Biochemist: The target is Immunity protein 50 from Pseudomonadota, possibly one domain of it: MKLAKNYLSGSKFISDLYGEDLSFDGVNLQEVSFGWNGPIAKLRFSMKDFPLVPPRKWEGLNAVQVELSAFPLSEVVLPKFGSGNKCDLTIEFFVEDSCFTVKISGDSEASFKALTVNVDKVSAYLRE

The starting nanobody, numbered sequentially, is: EVQLVESGGGLVQAGGSLRLSCVASGITINNLALAWYRQPPGNERDWVATIAGDKEMFADSVKGRFTVSRDNAKNTLYLQMNSLEPEDTATYYCWDYINKIWGQGTLVTVSS

Here is the predicted structure of the unmutated complex.
């Protein structure tokens, strides 16, 4: 799936960790929220894979969590919500519209547009 | 080191106009997503408008009355407020979405 990483604000750290193979396919969605004051979407998910060469501060950890936000929103659609959380997250930037389209597909399905998408936080934890 | 400083607030009668300025320092605003929020007395901070790249979005309550623009040479974001109503009375803040930096705010009072 497409990932517009060259346009994604705040993405340098995670792009450096995963390289050109950076992808949000097969992530585990933990939270998707929509707030009126922006309007804003926030996504929190765990990466499919741990990076091959992690930072020293992540020694002993085995999972990566990412928080994204998209703001301001338009055209929010939520066709499918269920108990499963394995999804592909696609973030495309359309130069003609100067706008991002964010699409979630898999166990859940959602889409929305935003003027900006930002990687707010990348953290590691220990998954048992 | 990143600072946003708002100015241009004041007292204006209903139907009037004001232009607010937000001068940025420590960053260049050219490619940032910048927003205006407002906090009416005794209320929470509400989104007003965002500019990112060539695109703008506005809260429904201000569409058609407010415009947002930037001047890259002066590193300044503007909010032009027309047809002001008493409900527009608030402290207005500019917001840098990427760096999570607020300005200090400028008070706009719209009298009947």
């Amino acid at each position: 799936m497409k990932l517009a990483k060259n346009y994604l604000s705040g993405s340098k750290f995670i792009s450096d960790l995963y390289g050109e193979d950076l992808s949000f396919d097969g992530v585990n969605l933990q939270e998707v929220s929509f707030g009126w004051n922006g309007p804003i979407a926030k996504l929190r998910f765990s990466m499919k894979d741990f990076p091959l060469v992690p930072p020293r501060k992540w020694e002993g950890l085995n999972a990566v969590q990412v928080e994204l936000s998209a703001f301001p929103l338009s055209e929010v659609v939520l066709p499918k919500f269920g108990s499963g959380n394995k999804c592909d997250l696609t973030i495309e930037f359309f130069v003609e519209d100067s706008c991002f389209t964010v699409k979630i597909s898999g166990d859940s399905e959602a889409s929305f547009k935003a003027l900006t998408v930002n990687v707010d936080k990348v953290s590691a934890y220990l998954r048992e | 080191e990143v600072q946003l400083v708002e100015s241009g607030g004041g007292l204006v009668q209903a139907g009037g106009s004001l232009r607010l300025s937000c001068v940025a320092s420590g960053i260049t605003i050219n490619n940032l997503a910048l927003a205006w929020y407002r906090q009416p007395p005794g209320n929470e901070r509400d989104w007003v408008a965002t500019i990112a790249g060539d695109k703008e979005m506005f809260a429904d309550s201000v569409k058609g009355r407010f415009t947002v623009s930037r001047d890259n040479a002066k590193n300044t974001l503007y909010l032009q407020m027309n047809s002001l109503e008493p409900e527009d009375t608030a402290t207005y803040y500019c917001w840098d979405y990427i760096n999570k930096i607020w300005g200090q705010g400028t008070l706009v009072t719209v009298s009947s």

Structural biologist: Every structure and outcome here is a prediction, and none rests on binding measurements.

Biochemist: What does Y97L do, in the binder's CDR3?

Structural biologist: Y97 hydrogen-bonds to the target's S69 and lies against F71, T116 and N118. With leucine, predicted affinity falls sharply. No reliable complex emerges, perhaps because this design depends on the tyrosine's hydrogen bonds and broad ring.

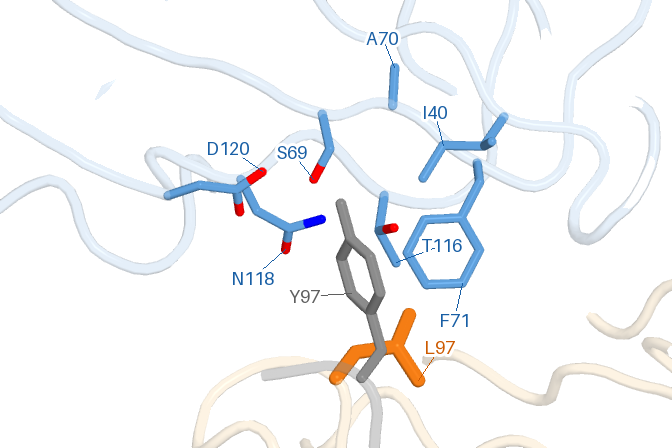
Y97L near target S69, F71 and N118, with the old side chain gray, the new orange and target residues blue. Only one of the repeated predictions is pictured each time, with dashes for its possible hydrogen bonds; the discussion ignores those that don't recur across predictions.

Biochemist: And G53R+E56G in CDR2, together with I98D?

Structural biologist: G53 has no stable contact, E56 grazes target L115, and I98 rests on target N118. The variant is predicted to bind more tightly and becomes the running best. The binder shifts, and R53 meets the target's F93 and hydrogen-bonds to S98 and the L115 backbone, while G56 and D98 make only glancing contact. Arginine's reach probably helps, though the changes aren't separated here.

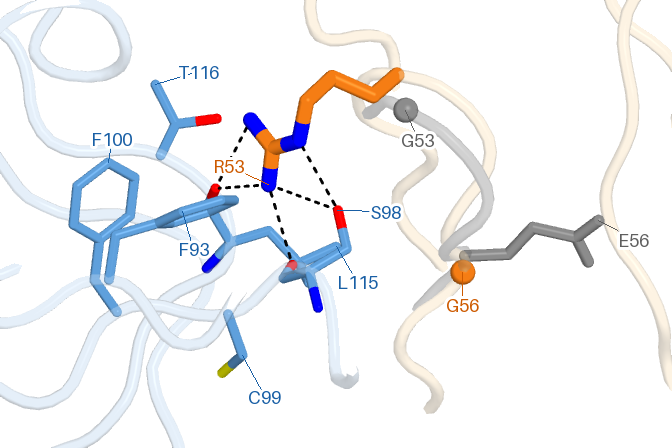
G53R+E56G near target F93, S98 and L115.

Biochemist: On that background, what about Y97R?

Structural biologist: Y97 now lies against target G38 and F71, hydrogen-bonding to the G38 backbone. Arginine is predicted to boost binding, and joins the earlier three changes in the running best. R97 hydrogen-bonds to the target's S69, T116 and N118 while packing against F71. Its long stem and several donors seem suited to an aromatic ring bordered by polar strand residues.

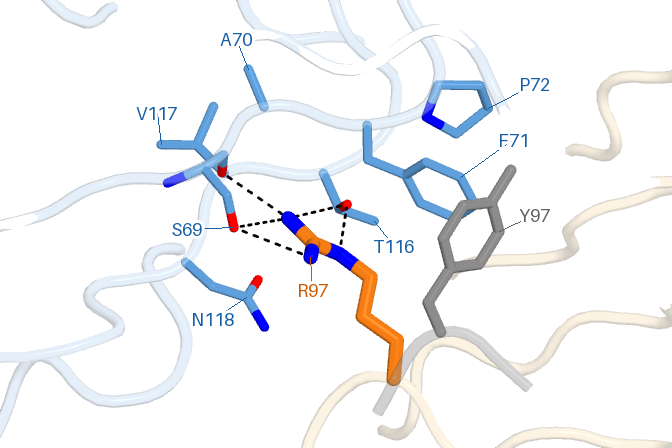
Y97R near target S69, F71, T116 and N118.

Biochemist: How does A52I+W95E+K100N fare?

Structural biologist: A52 in CDR2 touches target L115. In CDR3, W95 touches target F71 and K100 forms a salt bridge with target D120. The calculation strongly disfavors this variant. I52 reaches T116, but E95 and N100 lose contact, and the binder moves, breaking the backbone hydrogen bonds from its framework R45 and W47 to target N37. Any of the three could contribute.

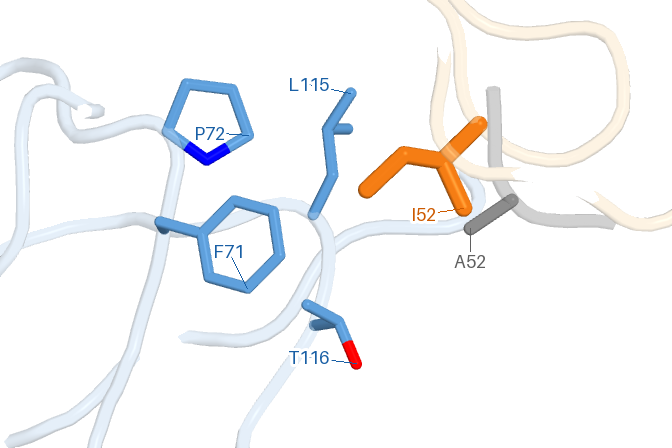
A52I near target L115 and T116.

Biochemist: What about I51G+R97K+K100M?

Structural biologist: I51 in CDR2 only brushes target L115, R97 holds its hydrogen-bond network, and K100 pairs with D120. This is expected to be a much weaker binder. K97 keeps S69 and F71 and takes over D120, but loses T116 and N118, while M100 has no steady partner. Charge alone may not replace arginine, and glycine might also loosen CDR2.

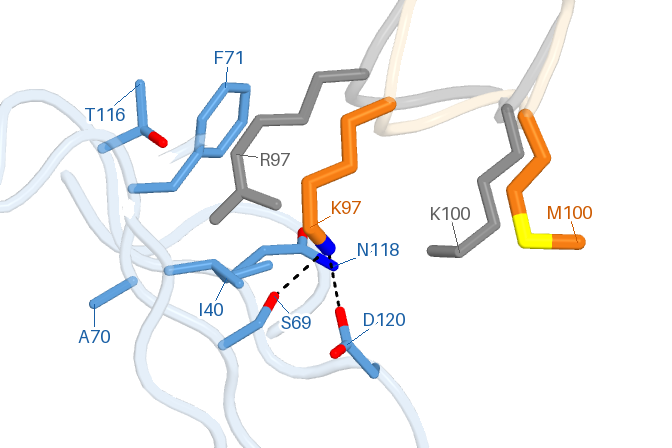
R97K+K100M near target S69, F71 and D120.

Biochemist: And R53D+K55Q+R97G?

Structural biologist: Both arginines hydrogen-bond to the target, and K55 in CDR2 bonds to the backbone of target D97 and lies along S98, C99 and L115. Predicted affinity falls steeply. The complex can't be placed with confidence, plausibly because three long, positive anchors disappear together.

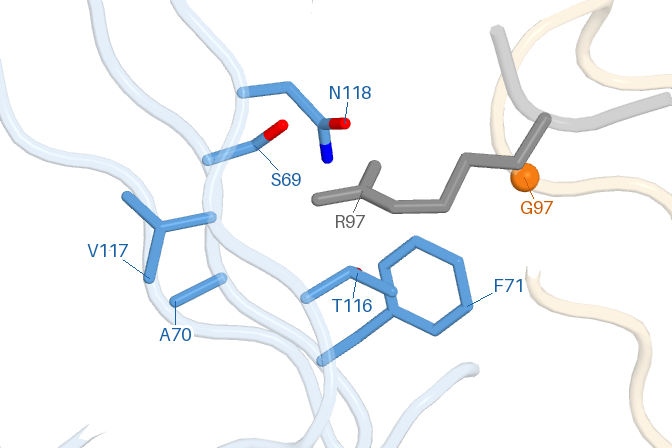
R97G near target S69, F71, T116 and N118.

Biochemist: What happens with T50K, in CDR2?

Structural biologist: T50 nestles against the target's F71, P72 and L115. Lysine is predicted to diminish binding greatly. There is no dependable pose, and I infer that a long, charged side chain fits this hydrophobic patch poorly.

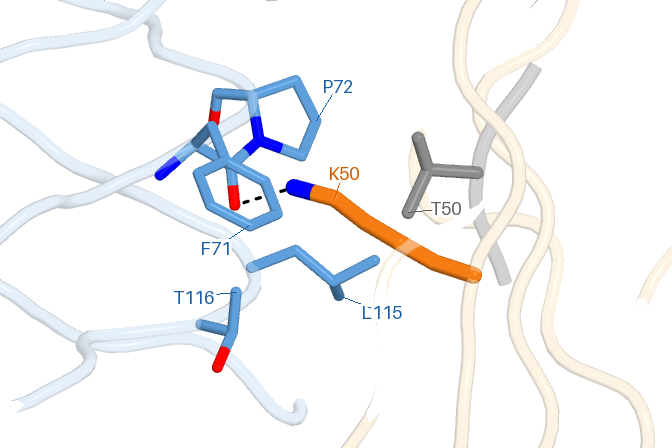
T50K near target F71, P72 and L115.

Biochemist: What does R53Y do?

Structural biologist: R53 touches target F93 and hydrogen-bonds to the S98 side chain and the S98 and L115 backbones. The variant is predicted to bind more weakly. Y53 packs against the target's Y7, F93, S98 and L115 without those bonds, so packing apparently doesn't compensate.

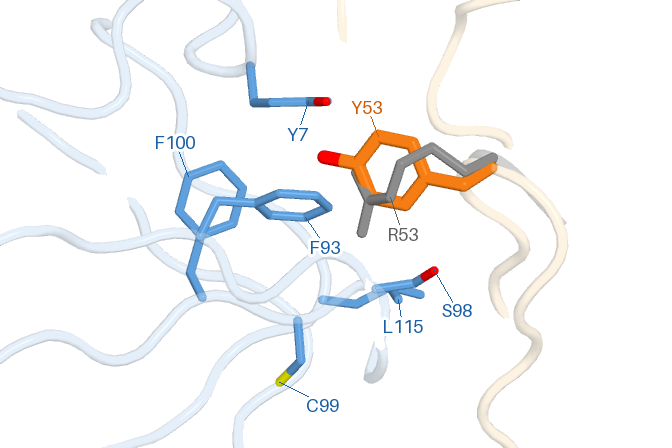
R53Y near target Y7, F93, S98 and L115.

Biochemist: And D98E, in CDR3?

Structural biologist: In the running best, D98 hydrogen-bonds to target S9 and N118. Glutamate is disfavored by the calculation. It keeps both bonds, but binder R97 no longer packs on T116, and K100 loses its salt bridge. The extra methylene may displace its loop neighbors.

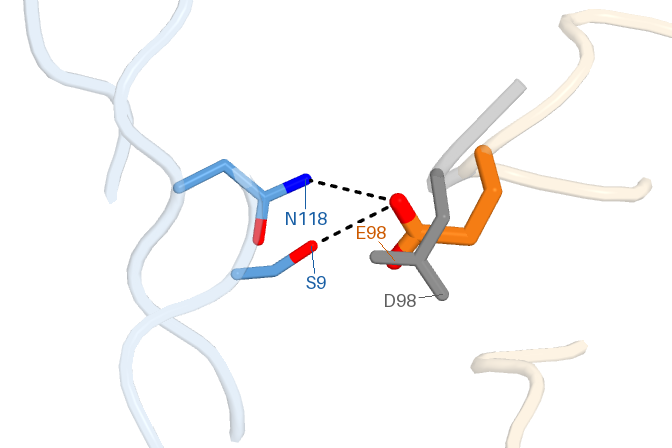
D98E near target S9 and N118.

Biochemist: How about R53F?

Structural biologist: R53, again, spans target F93, S98 and L115. With phenylalanine, predicted affinity falls. Only the F93 contact survives, which fits the idea that this site rewards arginine's hydrogen-bond donors.

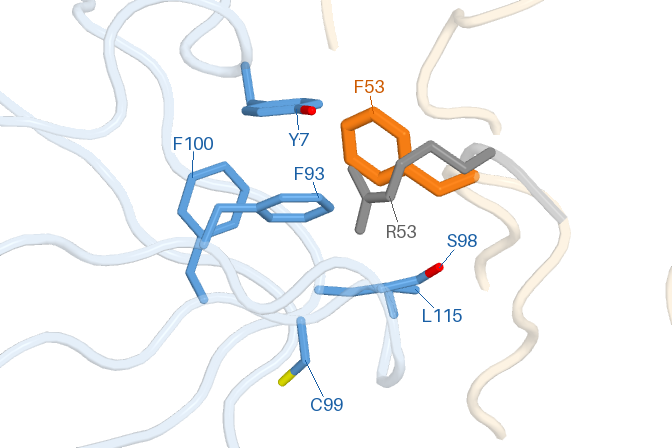
R53F near target F93, S98 and L115.

Biochemist: What about R97H+D98N+K100S?

Structural biologist: Those CDR3 residues cover the target's S9, S69, F71, T116, N118 and D120. The combination is predicted to diminish binding. H97 retains F71 and bonds to S69 and D120, but N98 merely grazes S9, and S100 has no lasting contact. The thinner polar network may be responsible.

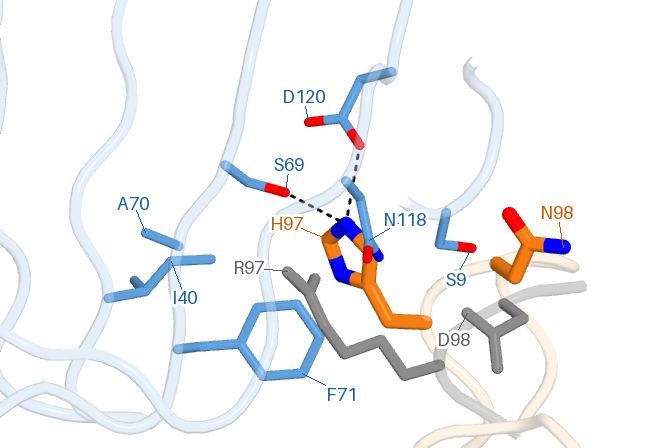
R97H+D98N near target S9, S69, F71 and D120.

Biochemist: And A33V+R97Y+D98N?

Structural biologist: A33 in CDR1 skims target T116, while R97 and D98 both bond to target N118, among other partners. This is expected to be a weaker binder. V33 packs against F71 and T116, as does Y97, which still bonds to S69. But the N118 bonds and K100's salt bridge vanish, probably outweighing the added packing.

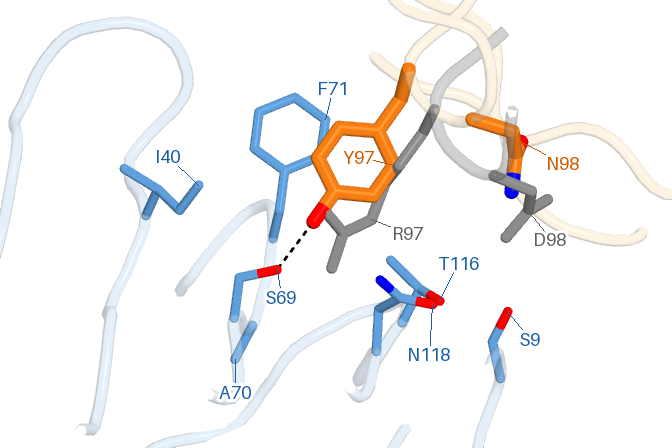
R97Y+D98N near target S9, S69, F71 and N118.

Biochemist: What does A52I do alone?

Structural biologist: A52 sets just a methyl group against target L115. The variant is predicted to bind far more weakly. I52 touches F71, L115 and T116, yet the binder shifts and R45 and W47 again lose their backbone bonds to target N37. The extra bulk seems to lever it out of place, which could suffice to explain the earlier A52I combination.

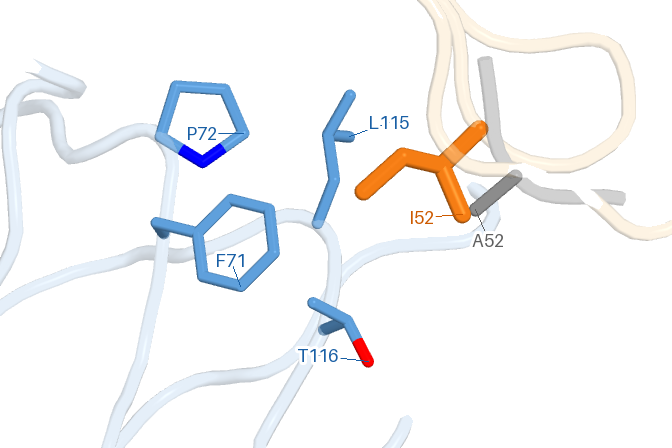
A52I near target F71, L115 and T116.

Biochemist: And D98N by itself?

Structural biologist: D98 hydrogen-bonds to target S9 and N118. The calculation disfavors the amide. N98 holds neither partner, and binder W47 and T50 slip off F71. Since the size hardly changes, the carboxylate itself appears to matter.

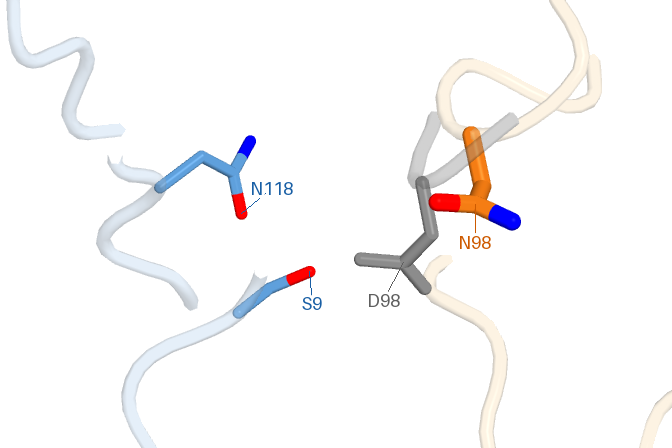
D98N near target S9 and N118.

Biochemist: How does T28D+D54E+R97A fare?

Structural biologist: T28 in CDR1 and D54 in CDR2 make no stable contact, whereas R97 bonds to target S69, T116 and N118. Predicted affinity falls. D28 and E54 remain unengaged, and A97 touches only F71. Losing arginine's bonds is the likeliest cause, though it isn't isolated.

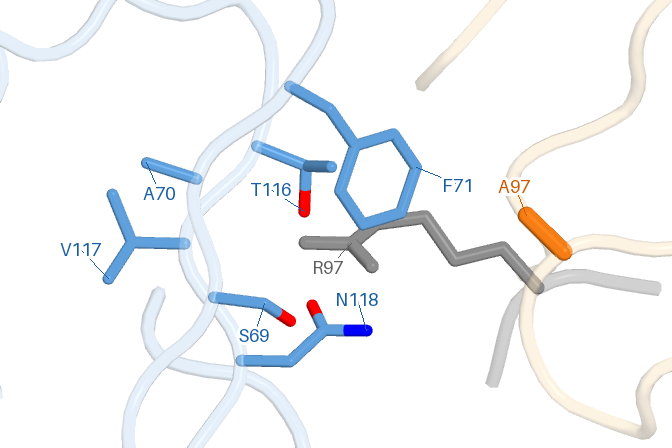
R97A near target S69, F71, T116 and N118.

Biochemist: What about R53E+R97Y+D98E?

Structural biologist: R53 bonds to the target's S98 and L115, R97 to S69, T116 and N118, and D98 to S9 and N118. The calculation heavily disfavors the variant. Neither glutamate finds a steady partner, Y97 turns to target G38, and the shifted binder loses its backbone bonds to N37. Giving up both arginines probably unseats it.

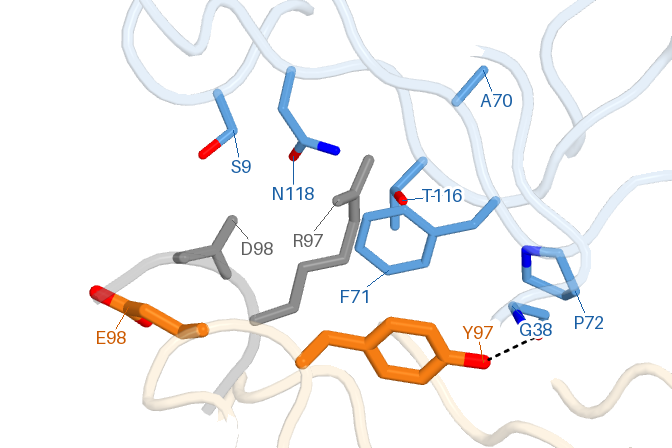
R97Y+D98E near target S9, G38, F71 and N118.

Biochemist: And R53I+M57V+R97Y?

Structural biologist: Alongside the two hydrogen-bonding arginines, M57 in CDR2 lies against target P72 and L115. This is expected to be a far weaker binder. No trustworthy pose appears, so I can only suspect the lost arginine bonds and valine's shorter reach.

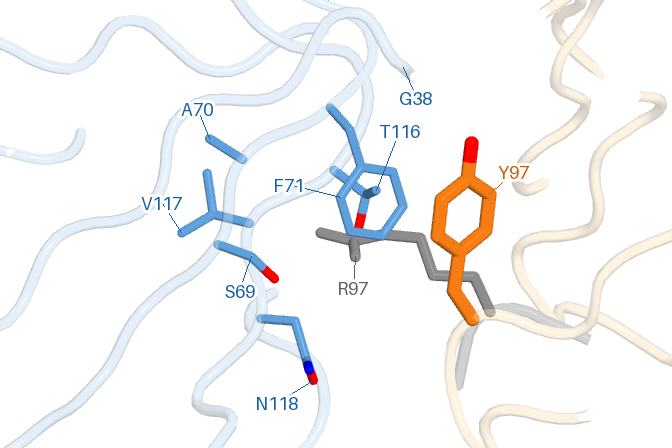
R97Y near target S69, F71, T116 and N118.

Biochemist: Which design is best overall?

Structural biologist: The one carrying G53R+E56G+Y97R+I98D, which has a confidently modelled interface and is predicted to bind far more tightly than the start: EVQLVESGGGLVQAGGSLRLSCVASGITINNLALAWYRQPPGNERDWVATIARDKGMFADSVKGRFTVSRDNAKNTLYLQMNSLEPEDTATYYCWDRDNKIWGQGTLVTVSS

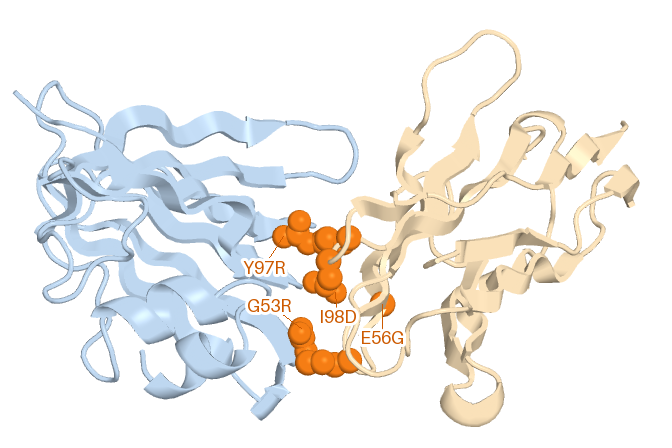
The final complex, with the target pale blue, the binder pale orange and side chains that differ from the start as orange spheres.

Biochemist: So what does this target want from a binder?

Structural biologist: The predictions favor a snug hydrophobic center with polar anchors around it. Binder W47, T50, A52, M57 and W95 cover the target's F71, P72 and L115, while the R45 and W47 backbones hold target N37. Arginine is favored at binder position 53, for the target's S98 and L115 backbones, and at 97, for S69, T116 and N118. Aspartate at 98 beats both glutamate and asparagine. Binder K55 and K100 bond to the target's D97 backbone and D120 respectively, though neither is changed alone.

The calculations argue against bulk at 52, a long charged side chain at 50, and trading either arginine's hydrogen bonds for aromatic packing.